# Mutations in a minibinder against archaeal ribosomal protein eS6

The target was the archaeal small ribosomal subunit protein eS6.

Target sequence: MPKASVVKIVVSDPKSGKAIQIETKEPQWLYGKKIGDTIDGSKIGLDGYELKITGGSDIAGFPMRKEVEGAVRKKIWWWVDKRMRVKKTVYGNTISDEIVQVNTVIVKYGEKPFEEIYNEFKSNKQ

Starting binder sequence: SLYEEYRRLYQELRRLLVEVVGYSEEEARRFLAEFLGGPGISEEKIEDMREFIRALREYRRRLRQ

All structures and effects on binding were predicted by computation rather than measured.

## The binder loop and helix 3

R7Q with G38P was predicted to leave the binder holding the target about as tightly as the starting design, which remained the baseline. Binder position 7, in helix 1, made no consistent contact with either side chain. In the loop, G38 had formed a backbone hydrogen bond with target G61. Proline, which lacks a backbone NH, lost that bond but rested against target S57, possibly in compensation.

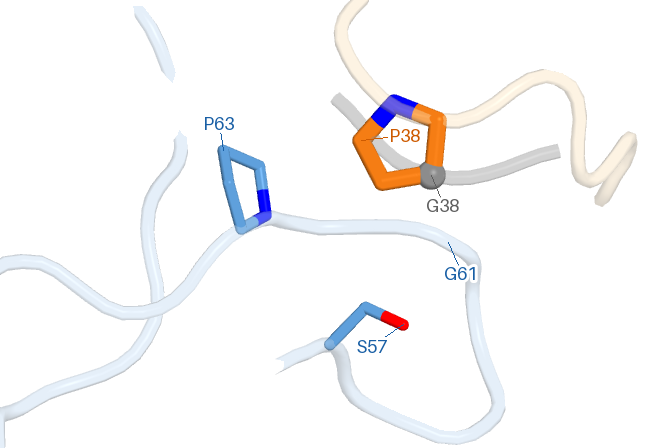
G38P near target S57, G61 and P63, with the old side chain in gray, the new one in orange and target residues in blue. Throughout, dashed lines are the polar contacts of just the one model drawn; the description keeps to bonds found in a majority of the models.

For the E44L and K45D variant, predicted binding deteriorated. Both original helix 3 residues had lain against target F62, and K45 had also hydrogen-bonded to the backbone of target G61. The variant could not be placed reliably on the target. Aspartate is shorter than lysine and cannot donate that bond, a plausible cost that could not be separated from the effect of E44L.

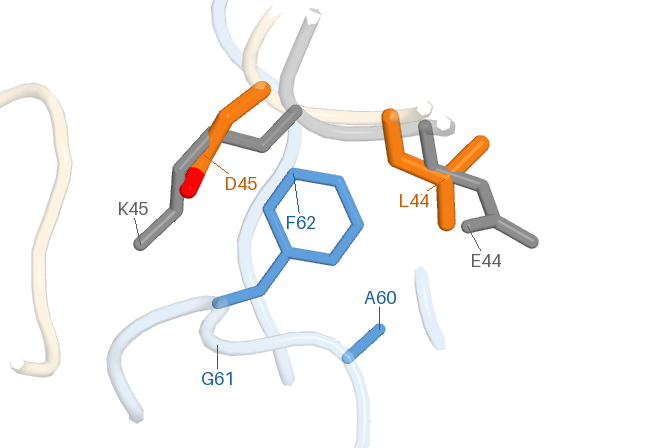
K45D and E44L near target A60, G61 and F62.

With I41V and Y59R, computed affinity improved, and this variant became the baseline. In helix 3, Y59 had hydrogen-bonded to target D81 and lain against target R83 and M84. Arginine instead formed a salt bridge with D81, pairing a positive charge with the carboxylate. In the loop, V41 grazed target A60, whereas I41 had made no consistent contact. Elsewhere, binder F52 gained contact with target M84, and binder D48 lost contact with target F62.

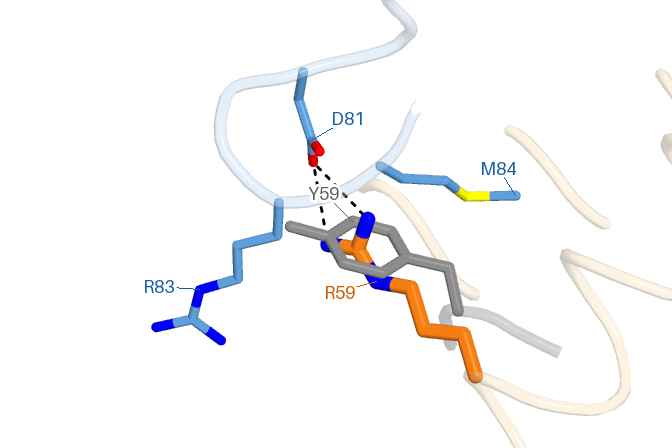
Y59R near target D81, R83 and M84.

Predicted binding went up with G38A and S42A, and both loop mutations were carried forward. A38 kept the backbone hydrogen bond with target G61 and also fitted against that residue, suggesting that a methyl group filled space without disturbing the backbone. Binder position 42 stayed peripheral, brushing target A60 and F62 as serine and A60 and R73 as alanine. Neither mutation was tested alone.

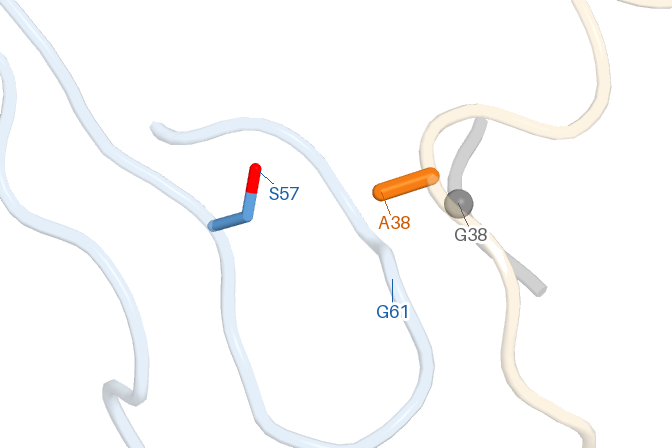
G38A near target S57 and G61.

G37Q with L56M was expected to weaken the complex. Binder G37 had only skimmed target G61, while glutamine reached target P63; in helix 3, methionine met target M84 as leucine had. Binder F35 gained contact with target W78, but hydrogen bonds from binder A38 to target G61 and from binder K45 to the backbone of target A60, its partner in this baseline, disappeared. The added contacts apparently did not offset these losses.

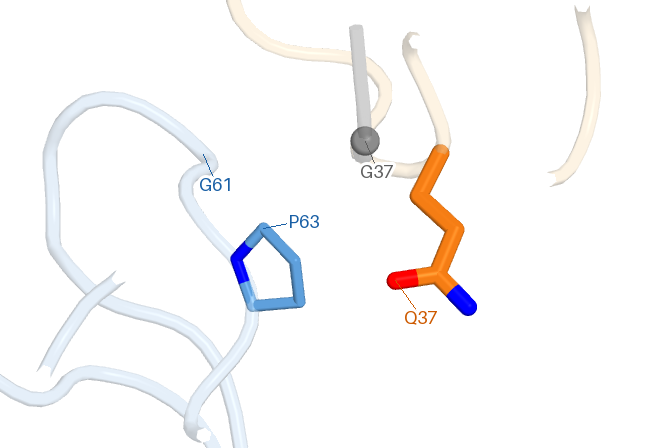
G37Q near target G61 and P63.

When introduced into helix 3, E44F and E47D greatly impaired modelled binding. In this baseline, E44 lay against target F62 and R73 and formed a salt bridge with the latter; phenylalanine kept only the F62 contact. The shorter D47 lost a faint contact with target K75. Binder A42 settled against target A60, while binder K45 lost its bond there. An aromatic contact seemed a poor substitute for acidic side chains reaching this basic patch.

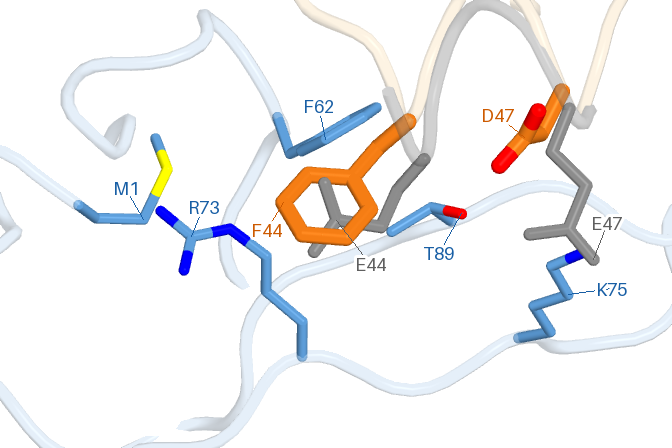
E44F and E47D near target F62, R73, K75 and T89.

A42F alone was predicted to leave the binder attached far less tightly. Alanine had lightly touched target A60 and R73, but the larger ring found no consistent partner. Binder A38 also lost its close fit against target G61, and binder K45 its hydrogen bond to target A60. The added bulk probably disturbed the seating of the loop.

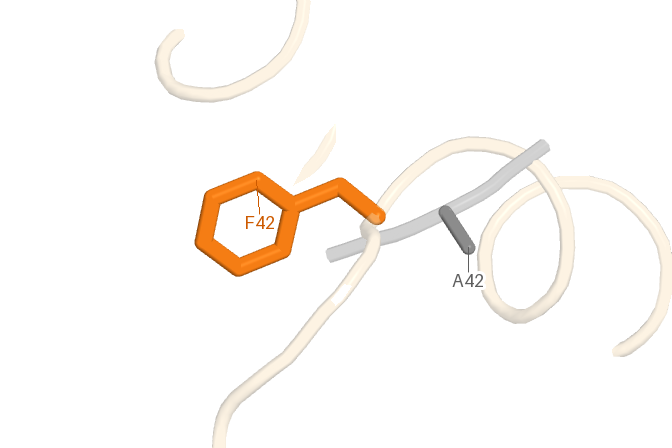
A42F, with the old binder laid onto the new pose and no target residue close enough to be drawn.

For the V41K variant, computed binding deteriorated. Valine and lysine both made only glancing contact with target A60, so the contacts did not explain the result at this loop position.

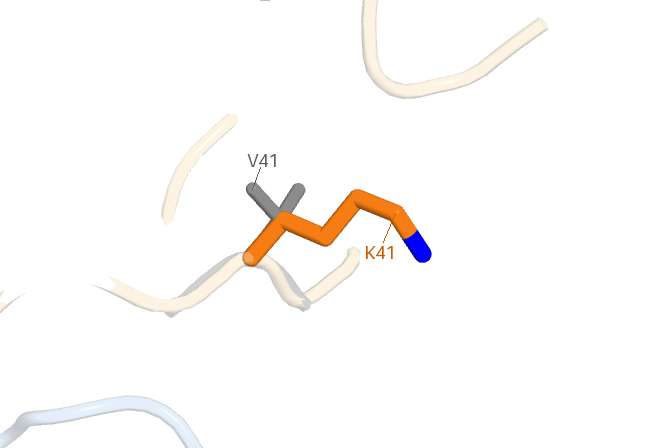
V41K, with no target residue close enough to be drawn.

With A38Q and A42R, predicted affinity fell far below the baseline. Glutamine lay against target S57, giving up both the hydrogen bond and the close fit that alanine had with target G61. Arginine replaced the light contacts of A42 with fuller ones to target I59 and A60. The longer side chains thus found partners, but perhaps at the expense of a close approach between the backbones.

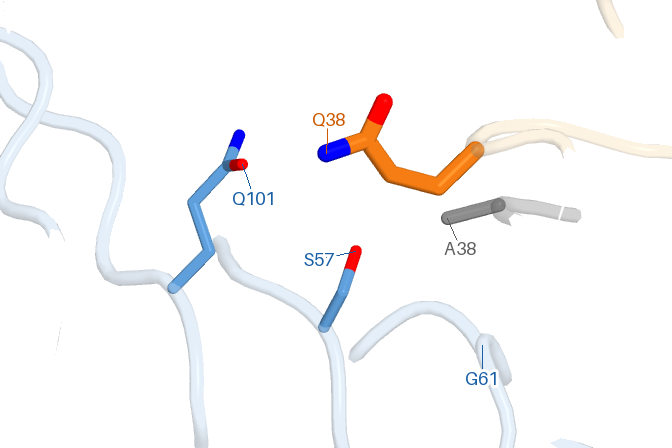
A38Q near target S57, G61 and Q101.

## The target's strands and neighbouring loops

Predicted binding went down with R59Y, which restored the original helix 3 residue. Tyrosine lay against target R83 and M84, but the salt bridge with target D81 was gone. This reversion isolated position 59 and supported arginine there, despite its proximity to the like charge of target R83. Pairing with D81 apparently mattered more than the contacts of the ring.

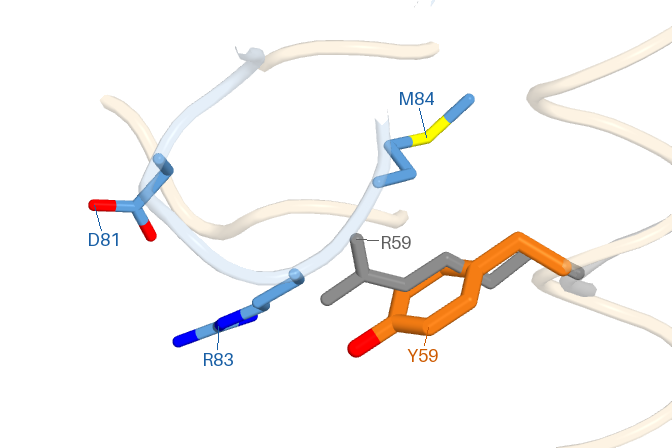
R59Y near target D81, R83 and M84.

P39F with K45V was expected to weaken the complex greatly. Binder P39 had brushed target A60 and G61, and phenylalanine added only marginal contacts with target S57 and Q101. Valine retained the contact of K45 with target F62 but not its hydrogen bond to target A60. Binder A38 lost its bond and fit with target G61, and binder D48 its packing against target T89, suggesting that the disturbance spread beyond the mutated sites.

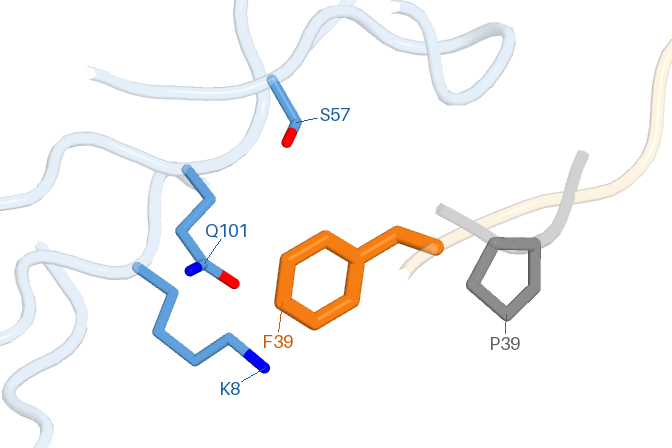
P39F near target K8, S57 and Q101.

When introduced together, F35D and F52M severely impaired modelled binding. F35, in helix 2, had rested on target V86 and K88, with a backbone hydrogen bond to K88. F52, in helix 3, had covered target V80, M84 and V86. No dependable bound arrangement emerged for the variant. Placing a carboxylate on this largely nonpolar surface was probably costly, although the loss of either ring could have contributed.

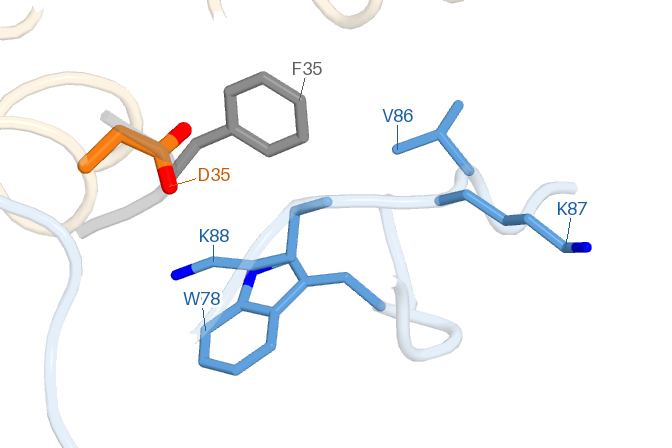
F35D near target W78, V86, K87 and K88, with the variant laid onto the earlier design's pose.

V41P was predicted to loosen the binder's hold on the target. Proline lost the faint contact of valine with target A60, although binder E34 gained contact with target W78 and binder E44 with target T89. These small shifts offered no clear explanation. Since lysine had also fared worse here, valine may have helped to shape the loop.

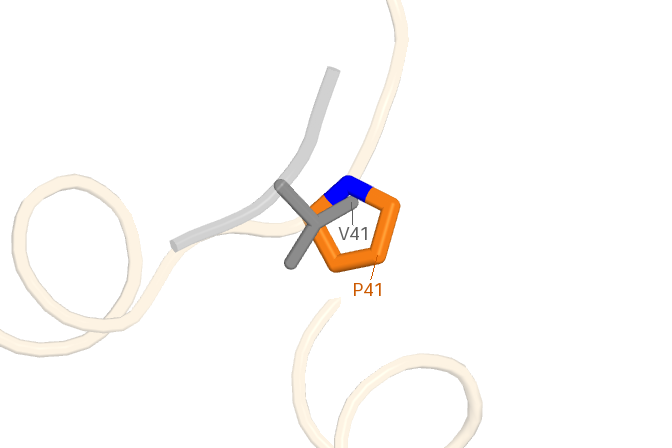
V41P, with no target residue near enough to be shown.

For the A38Q and K45V variant, computed binding deteriorated. Q38 only skimmed target S57, G61 and Q101, without the backbone bond of A38 to G61. V45 stayed against target F62 but lacked the bond to target A60. Binder E34 and F35 gained contact with target W78, while E34 lost its backbone bond to target K88. The missing hydrogen bonds were a likely cause, though neither mutation was isolated.

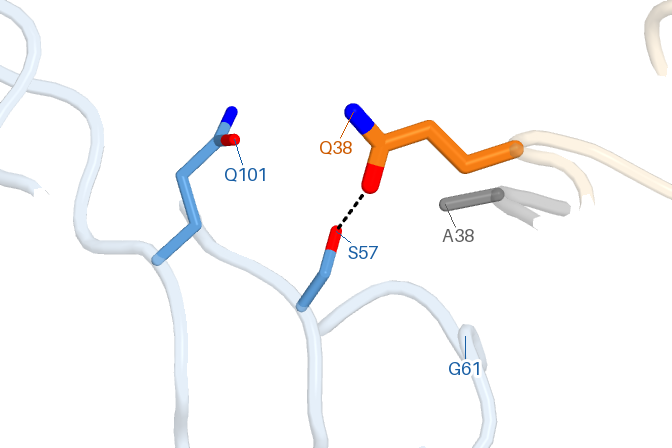
A38Q beside target S57, G61 and Q101.

With G40M and D48W, predicted affinity dropped far below the baseline. Binder G40, in the loop, had grazed target I59 and A60. D48, in helix 3, had formed a salt bridge with target K75, lain against target K88 and T89, and hydrogen-bonded to the backbone and side chain of T89. The variant's position on the target was uncertain. A bulky, neutral indole was unlikely to replace this polar network, and losing glycine may also have strained the loop.

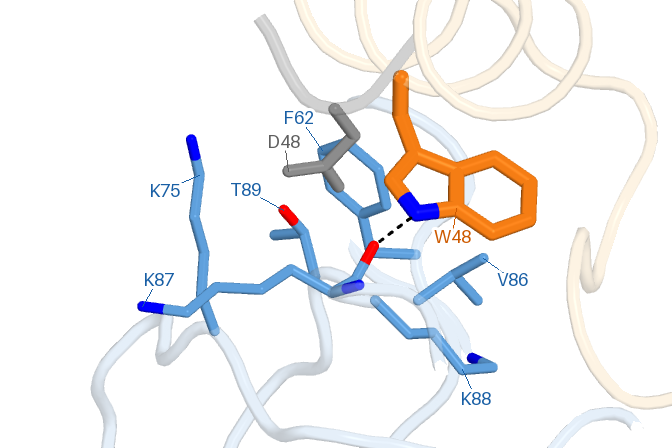
D48W near target F62, K75, K88 and T89.

Predicted binding went down with P39I. Proline had lightly touched target A60 and G61, whereas isoleucine brushed only G61; binder F35 also gained contact with target W78. The contacts explained little, but the rigid proline ring may have supported the bound shape of the loop.

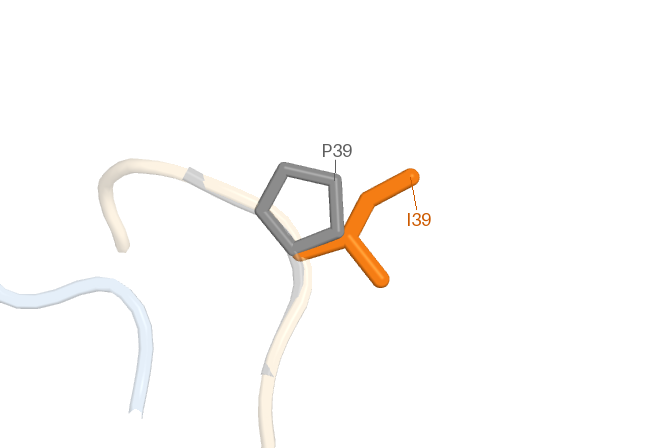
P39I, with no target residue close enough to be drawn.

## The surface around target M84

When introduced into helix 3, A55Y greatly impaired modelled binding. Alanine had just reached target M84 and V86, while tyrosine lay against M84. Binder V21 shifted from target V80 to M84, and binder R59 lost its salt bridge with target D81, although binder E34 and F35 gained contact with target W78. The ring probably crowded a site suited to a small residue.

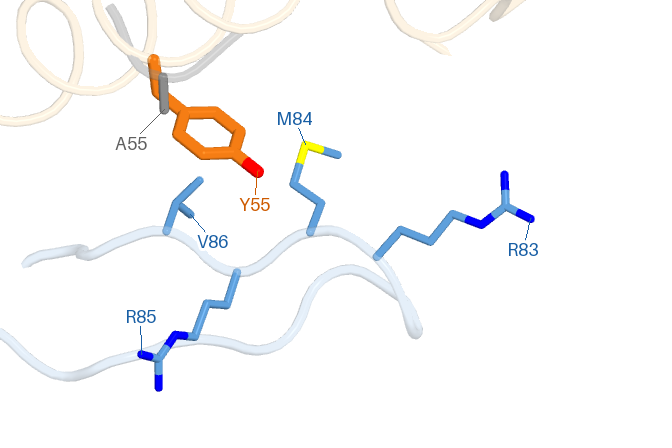
A55Y near target R83, M84, R85 and V86.

V21Y was predicted to tighten binding and was carried forward. In helix 1, valine had contacted target V80; tyrosine extended across V80, D81 and M84 and hydrogen-bonded to D81. A ring with a polar tip appeared to suit this mixed surface. Binder E34 and F35 gained contact with target W78, and binder E44 with target T89. In exchange, binder Y23 lost its bond to the target V80 backbone, and binder F52 and L56 lost contact with target M84.

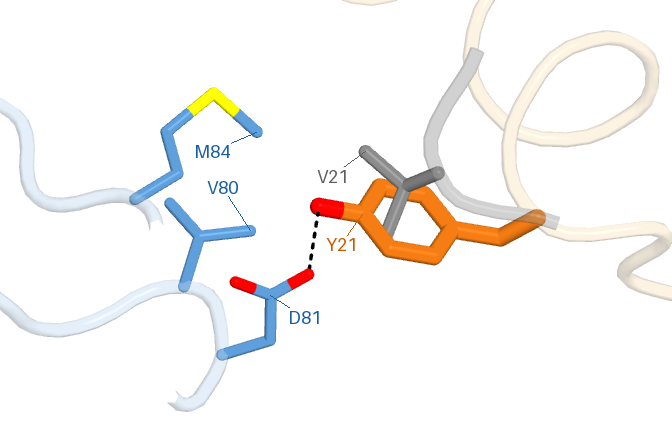
V21Y near target V80, D81 and M84.

## The whole interface

The best design carried V21Y, G38A, I41V, S42A and Y59R. Its predicted binding was far better than that of the starting design, and its interface was modelled with confidence.

Final binder sequence: SLYEEYRRLYQELRRLLVEVYGYSEEEARRFLAEFLGAPGVAEEKIEDMREFIRALRERRRRLRQ

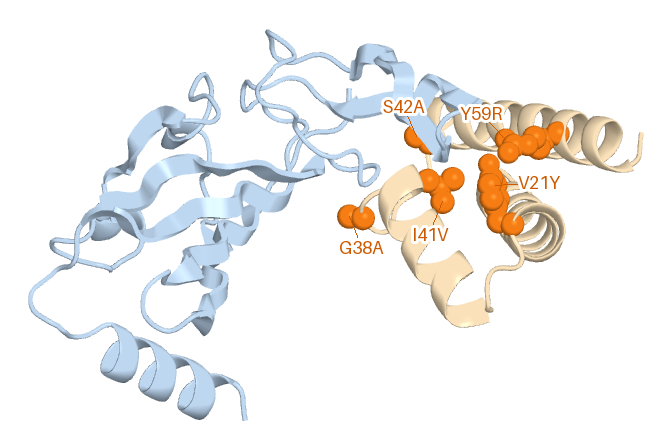
The final complex, with the target in pale blue, the binder in pale orange and side chains that differ from the start as orange spheres.

The predictions favored a binder with aromatic residues, Y21, F31, F35 and F52, over the nonpolar surface of target W78, V80, M84 and V86. Around these sat complementary charges: binder E44 paired with target R73, binder E47 and D48 with target K75, and binder R59 with target D81. Hydrogen bonds linked binder Y21, E34, A38, K45 and D48 to target D81, K88, G61, A60 and T89, respectively. Single mutations directly supported Y21 and R59, whereas the case for the others rested on paired mutations or contacts alone.

The predictions also favored a compact binder loop, with alanine at 38 and 42, proline at 39 and valine at 41. They argued against large rings at binder positions 42 and 55, and against variants that removed the charges at 44, 45 or 48 or the phenylalanines at 35 and 52. Added bulk was favored at position 21, where it brought a new hydrogen bond, but generally not where it came at the cost of the polar contacts around the loop and helix 3.